An arginine projects from a helix of the phenazine biosynthesis protein PhzB 2 of the Pseudomonas aeruginosa group, beside a patch of nonpolar side chains bordered by a glutamine and a lysine. An 89-residue minibinder meets this site with its third and fourth helices. All structures here are predictions, and each mutation's effect is computed from the modelled interface rather than measured.

Target sequence: MPDTTSLSNYSETEQLREKNRATVEKYMNTKGQDRLRRHELFVEDGCGGLWTTDTGEPIVIRGKDKLAEHAVWSLKCFPDWEWYNIKIFGTDDPNHFWVECDGHGKILFPGYPEGYYENHFLHSFELEDGKIKRNREFMNVFQQLRALSIPVPEIKREGIPT

Starting binder: SMLRKKLLEMKKLVKKFIKETKDKKAKKALKEILKYINAILDAVDKGEDPKELAKELGDFIVEYLIGEGDDEEVQNKIAKKWLEVSDYA

Predicted starting complex, target first:
Amino acid sequence: MPDTTSLSNYSETEQLREKNRATVEKYMNTKGQDRLRRHELFVEDGCGGLWTTDTGEPIVIRGKDKLAEHAVWSLKCFPDWEWYNIKIFGTDDPNHFWVECDGHGKILFPGYPEGYYENHFLHSFELEDGKIKRNREFMNVFQQLRALSIPVPEIKREGIPT
Amino acid sequence: SMLRKKLLEMKKLVKKFIKETKDKKAKKALKEILKYINAILDAVDKGEDPKELAKELGDFIVEYLIGEGDDEEVQNKIAKKWLEVSDYA
């Protein structure tokens, strides 16, 4: 006869995966006023940030209070930002997801001319019971430098059969 | 009601910042926020559903936060208080 403990664990694991996936979907589709509530998708000591930087060190925003302040900063700096081509991938771990997406919009960093920024992104999500423990953004830093009118030298890769 | 209590707290905070804020565009935006708060309070006091007005206030708060001229600390306090209000709207 089937092990009811094993069947219960299977159902609970898939329910957890579905709960976690819903949170990732909500994060990636947050728009307008709801951008101010994105920190509510995190656990209290959760963190998020940019792992691919010009310095090689991650920029990490830790805790819901700082994530809430970051949302205001983000609205000012990226007022019309949109994620698109969003593809969400689960893993064998029900608490771990990856997202492929694109993004575009204005970039308004203090001290730089207004730019138009677009990029290709990977986002990692580690979750606990439907709340984000850690979000990591990975992107091409050169695209952001170009959007800010910062010169980026070209690398010539002749011979690639494109 | 808790919504009314939170709106009155937000009203007090916004009136304080209207007096303190030097930038004319930011002050105008704060005055518009105050108008929305008063309209929602009136709807609550009349027993009317404030949902549409609350949505409009939230949209306007985003425009205020995007705007230049106000102190980021002030903007963060307004945003935080708005989230407390919107939990009950």

Each mutant is made from the template, the best binder so far, and compared with it.

## Position 86

The first mutant has aspartate in place of Ser86, a helix 4 residue that hydrogen bonds to the target's Arg37. Predicted affinity increases, and this becomes the template. The hydrogen bond gives way to a salt bridge, suggesting that the positively charged arginine prefers a carboxylate to a neutral hydroxyl.

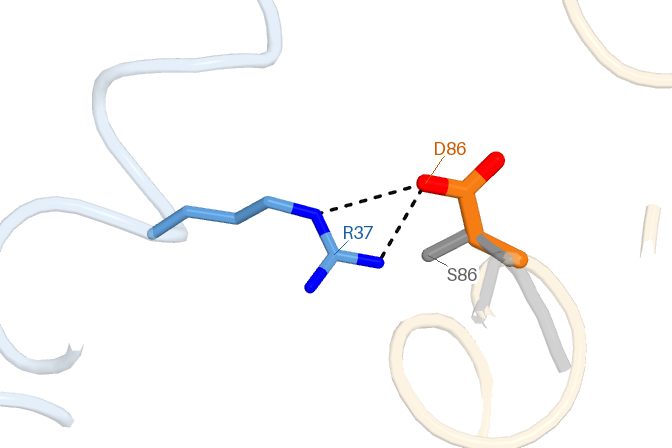
Aspartate (orange) in place of Ser86 (gray), with the target's Arg37 in blue. Throughout, dashed lines are the polar contacts of just the one model drawn; the text counts only contacts that most of the models share.

## Position 69

Alanine goes in place of Gly69, a loop residue with no stable contact with the target. The mutation is predicted to be neutral and is not kept. Alanine finds no partner either, while the binder's Leu65 shifts from target Val72 to target Leu75, apparently an even trade.

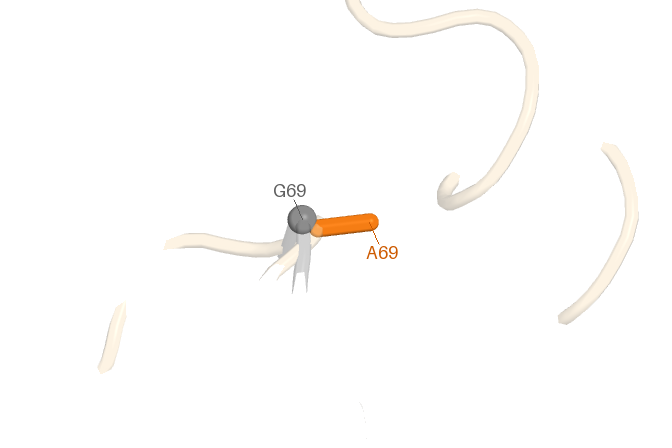
Alanine in place of Gly69, with no target residue near enough to show.

## Positions 61 and 87

This mutant combines alanine in place of Ile61, which grazes target Leu36 from helix 3, with glutamate in place of Asp87 on helix 4. The aspartate forms a salt bridge with target Arg37, close to the like charge of target Glu40. The pair scores far below the template.

Neither new residue holds a contact. Binder Gln75 and Trp82 gain packing, but binder Leu65 and Gly67 lose their backbone hydrogen bonds to target Lys76. Glutamate may be too long to align its charge with the arginine, although either mutation could cause the drop.

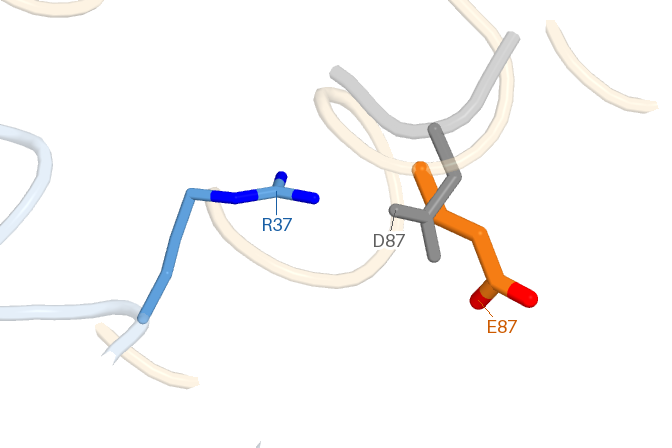
Glutamate in place of Asp87, with target Arg37.

## Positions 66 and 83

Methionine in place of Ile66 accompanies asparagine in place of Leu83. The isoleucine, on helix 3, rests against target Leu75 and Pro79; the leucine, on helix 4, lies against target Leu36 and Arg37 and has a backbone hydrogen bond to the latter. The mutant underperforms in silico.

Methionine keeps the same partners, whereas asparagine trades packing against target Leu36 for a hydrogen bond to its backbone. Lost nonpolar contact is a plausible cost, but the two effects cannot be separated.

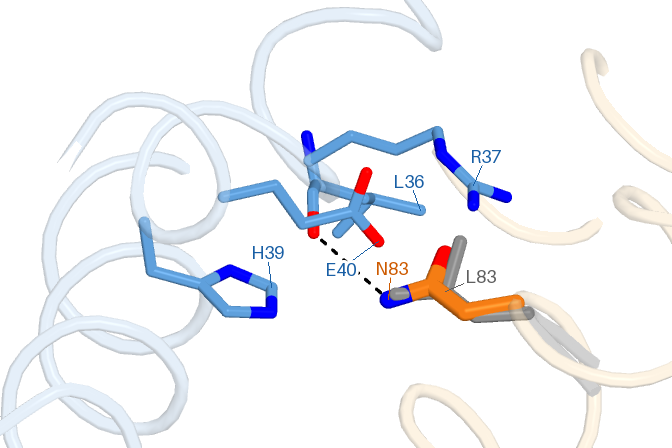
Asparagine in place of Leu83, with target Leu36, Arg37, His39 and Glu40.

## Position 87

Glutamine is tried in place of Asp87, a salt-bridge partner of target Arg37. Predicted affinity decreases sharply. Glutamine makes no lasting contact, binder Leu83 loses its backbone bond to the arginine, and binder Asn76 leaves target Glu69. Attraction to the arginine seems to outweigh any repulsion from target Glu40.

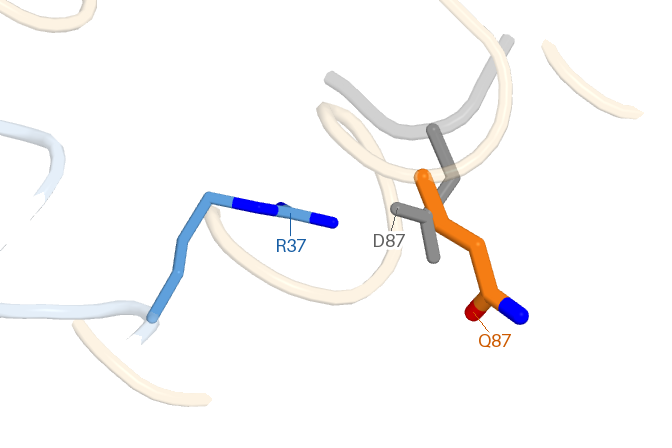
Glutamine in place of Asp87, with target Arg37.

## Position 39

On helix 2, lysine stands in place of Ala39, which does not engage the target. The change is predicted to be harmless, and the template stays as it is. Lysine also makes no regular contact, probably because the position lies outside the interface.

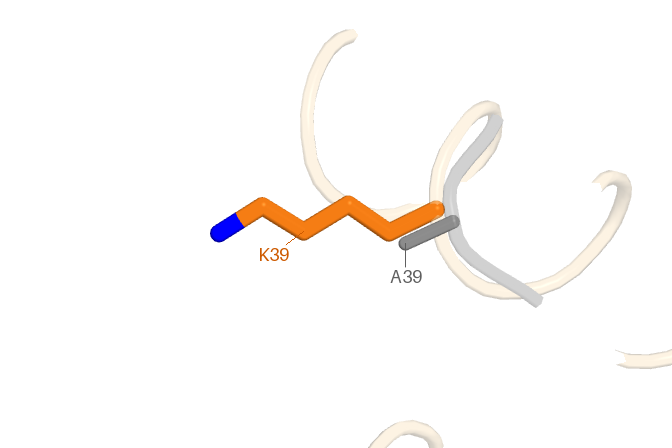
Lysine in place of Ala39, with no target residue within drawing range.

## Positions 59 and 83

Threonine goes in place of both Asp59, which hydrogen bonds to target Gln33 from helix 3, and Leu83, which covers target Leu36 and Arg37. The combination is predicted to be strongly deleterious.

The threonines make only backbone hydrogen bonds, to target Gln33 and Arg37 respectively. Binder Trp82 settles against target Gln33 and Leu36, but the backbone bonds to target Lys76 disappear. Threonine's short reach and poor fit in helices could matter at either position.

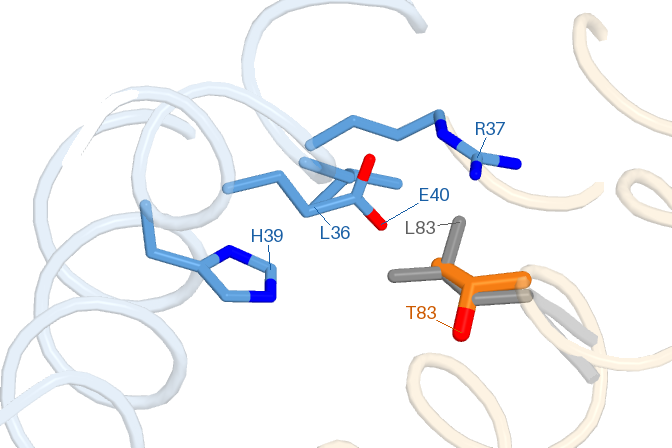
Threonine in place of Leu83, with target Leu36, Arg37, His39 and Glu40.

## Positions 83 and 87

Here tyrosine appears in place of both Leu83 and Asp87, which respectively pack against and pair charges with target Arg37. The mutant scores below the template.

Binder Tyr83 contacts target Leu36, His39, Ala68 and Val72 and hydrogen bonds to the target's backbone, while binder Tyr87 has no consistent partner. The missing salt bridge and lost backbone bonds to target Lys76 may outweigh these gains: a residue can reach more neighbours without the design improving.

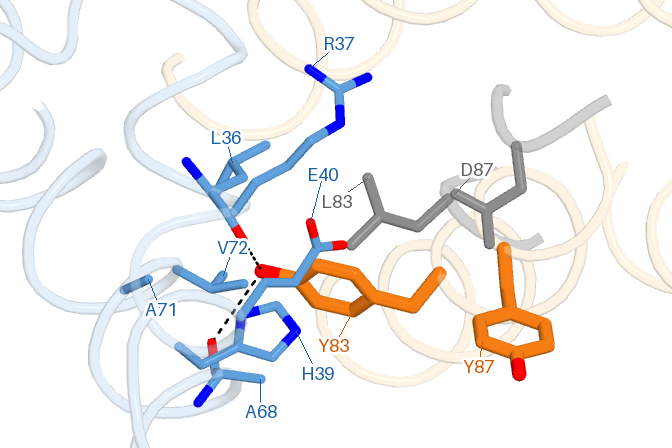
Tyrosines in place of Leu83 and Asp87, with target residues including Leu36, Arg37, His39, Ala68 and Val72.

## Position 87

Proline goes in place of Asp87, exchanging the carboxylate that meets target Arg37 for a rigid ring. This mutant underperforms in silico by a wide margin. Proline holds no contact, and although binder Ala89 now touches the arginine, binder Gly67 and Asn76 lose their links to the target. The absent salt bridge probably contributes, perhaps along with proline's disruption of the helix.

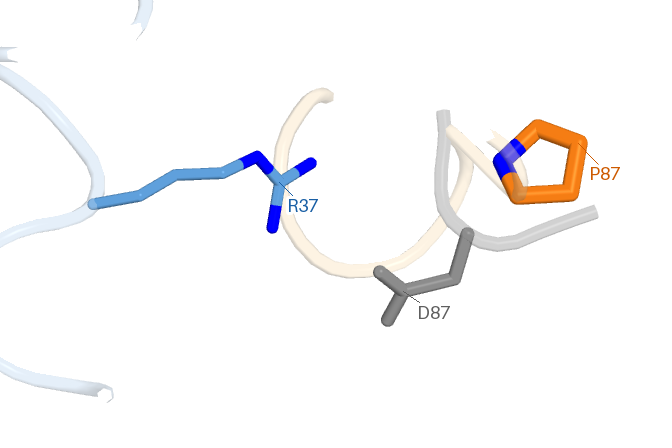
Proline in place of Asp87, with target Arg37.

## Positions 55 and 58

Helix 3 receives asparagine in place of Lys55, which has a backbone hydrogen bond to target Gln33, and threonine in place of Gly58, which just brushes that glutamine. Predicted affinity decreases steeply.

Threonine presses against the glutamine, and asparagine scarcely reaches it. Binder Val62 moves from target Leu75 to Leu36, while binder Leu65 loses its contacts with target Leu36 and Lys76. A side chain where glycine had none may displace the helix, though that mutation is not tested alone.

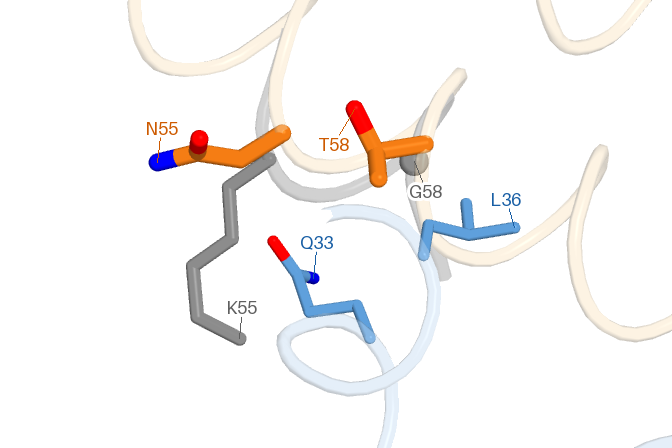
Threonine in place of Gly58 and asparagine in place of Lys55, with target Gln33 and Leu36.

## Position 82

This mutant carries tyrosine in place of Trp82, a helix 4 residue in light contact with target Gln33 and Leu36. The mutation is predicted to be harmful. Tyrosine hydrogen bonds to the glutamine, but binder Leu65 and Gly67 lose their backbone bonds to target Lys76. The larger tryptophan ring may help position the helices.

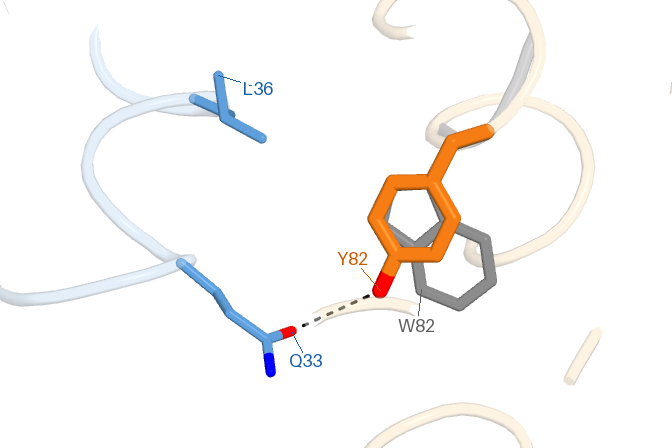
Tyrosine in place of Trp82, with target Gln33 and Leu36.

## Positions 55 and 75

Asparagine in place of Lys55 now comes with aspartate in place of Gln75, on helix 4. The old residues make a backbone hydrogen bond to target Gln33 and a hydrogen bond to target Lys76, respectively. The mutant outperforms the template in silico and replaces it, carrying Asp86 along.

Asparagine keeps the backbone bond and adds a side-chain hydrogen bond to target Gln33. Aspartate lies against target Lys76 and forms a salt bridge, although binder Gly67 loses its bond to that lysine. Either the amide pairing or the charge pairing could explain the gain.

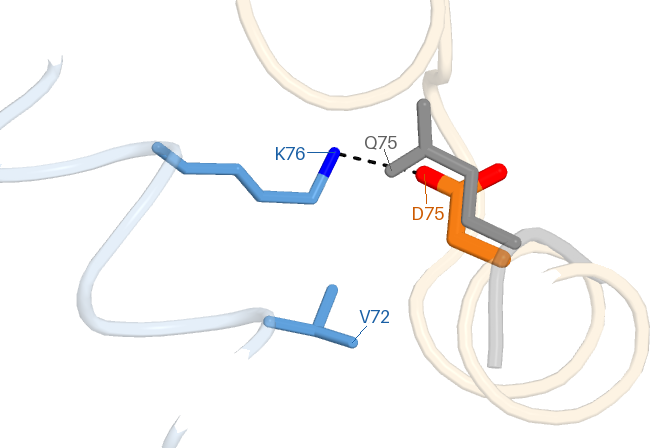
Aspartate in place of Gln75, with target Val72 and Lys76.

## Positions 55 and 75 again

Leucine goes in place of Asn55, which hydrogen bonds to target Gln33, and glutamine in place of Asp75, the charge partner of target Lys76. The result scores far below the new template. Leucine retains only the backbone bond, and glutamine reduces the salt bridge to a hydrogen bond. These polar contacts appear valuable, but their separate shares remain unknown.

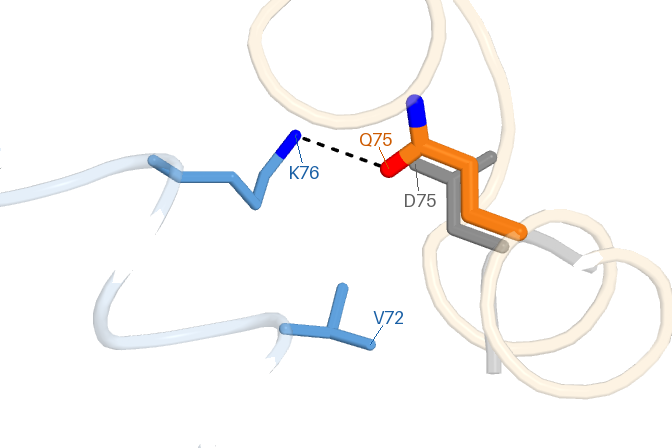
Glutamine in place of Asp75, with target Val72 and Lys76.

## Position 66

Phenylalanine is tried in place of Ile66, which sits against target Leu75 and Pro79. It is predicted to be highly deleterious. The ring keeps the same partners, and binder Gly69 gains a backbone hydrogen bond to target Lys76, so the contacts do not explain the loss.

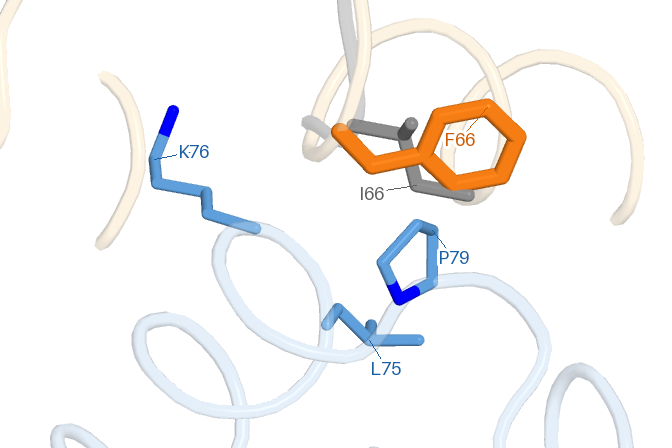
Phenylalanine in place of Ile66, with target Leu75, Lys76 and Pro79.

## Position 75

Isoleucine stands in place of Asp75, which forms a salt bridge with target Lys76. Predicted affinity decreases. Isoleucine only skims target Val72, and binder Leu65 parts from target Leu75, though binder Gly69 gains a backbone bond to the lysine. This single mutation supports the inference that a negative charge suits the position.

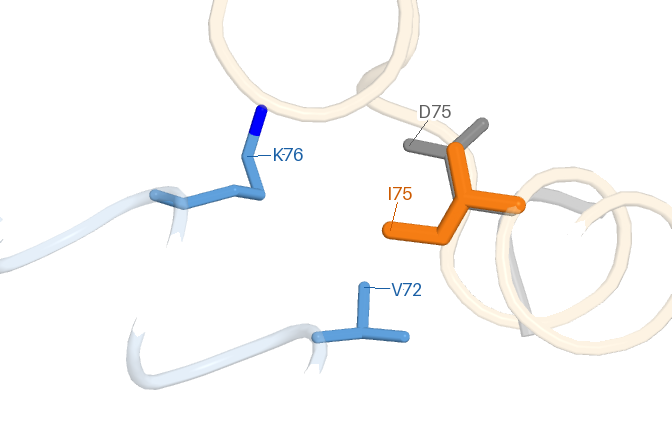
Isoleucine in place of Asp75, with target Val72 and Lys76.

## Position 87

This mutant has isoleucine in place of Asp87, whose charge pairs with target Arg37. It underperforms in silico. Isoleucine makes only glancing contact with the arginine, and binder Leu83 loses its backbone bond there. Every replacement tried for Asp87 forfeits the salt bridge, a likely shared cost.

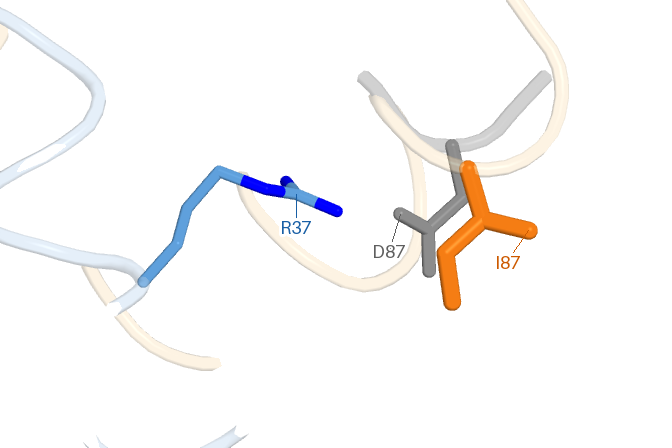
Isoleucine in place of Asp87, with target Arg37.

## Position 83

Phenylalanine goes in place of Leu83, which nestles against target Leu36 and Arg37. The mutant scores below the template. The ring keeps both partners and reaches target His39, but the backbone hydrogen bond to the arginine is gone. Its extra bulk may hold helix 4 in a less favorable position.

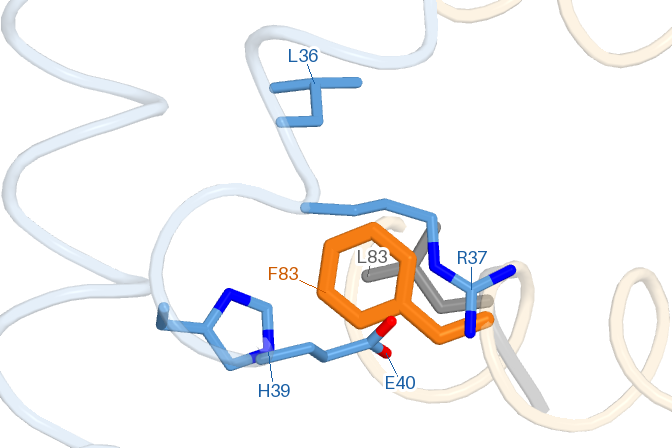
Phenylalanine in place of Leu83, with target Leu36, Arg37, His39 and Glu40.

## The resulting design

The best design has asparagine in place of Lys55, aspartate in place of Gln75 and aspartate in place of Ser86. It scores far above the starting binder, and its interface is predicted with confidence.

Final binder: SMLRKKLLEMKKLVKKFIKETKDKKAKKALKEILKYINAILDAVDKGEDPKELANELGDFIVEYLIGEGDDEEVDNKIAKKWLEVDDYA

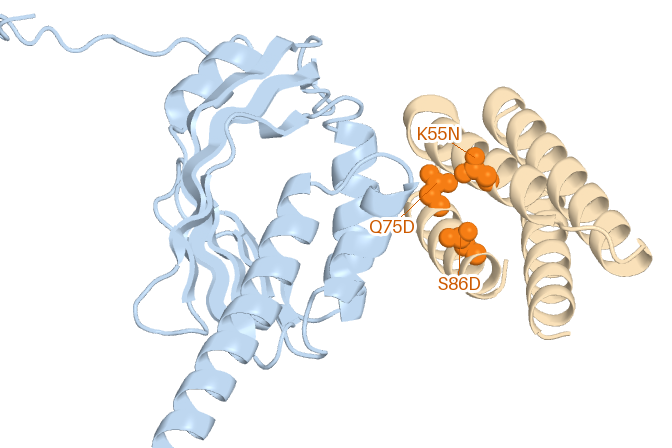
The whole final complex, with the target pale blue, the binder pale orange and the side chains that differ from the start as orange spheres.

## What the predictions favor

The predictions favor short acidic side chains opposite the target's positive charges: binder Asp86 and Asp87 at target Arg37, and binder Asp75 at target Lys76. Target Gln33 takes hydrogen bonds from binder Asn55 and Asp59, although neither position is tested alone.

Among these polar contacts, the favored design keeps medium-sized aliphatic residues. Binder Val62, Leu65, Ile66 and Leu83 together cover target Leu36, Leu75 and Pro79, while binder Asn76 rests against target Glu69.

On the binder, the models argue against replacing Asp87, putting phenylalanine at 66 or 83, or exchanging Trp82 for tyrosine. Paired mutations also caution, less firmly, against small polar residues at 83 and added bulk at 58. The backbone hydrogen bonds from binder Leu65 to target Lys76 and from binder Leu83 to target Arg37 look worth preserving, since many lower-scoring mutants lose one of them even while gaining contacts elsewhere.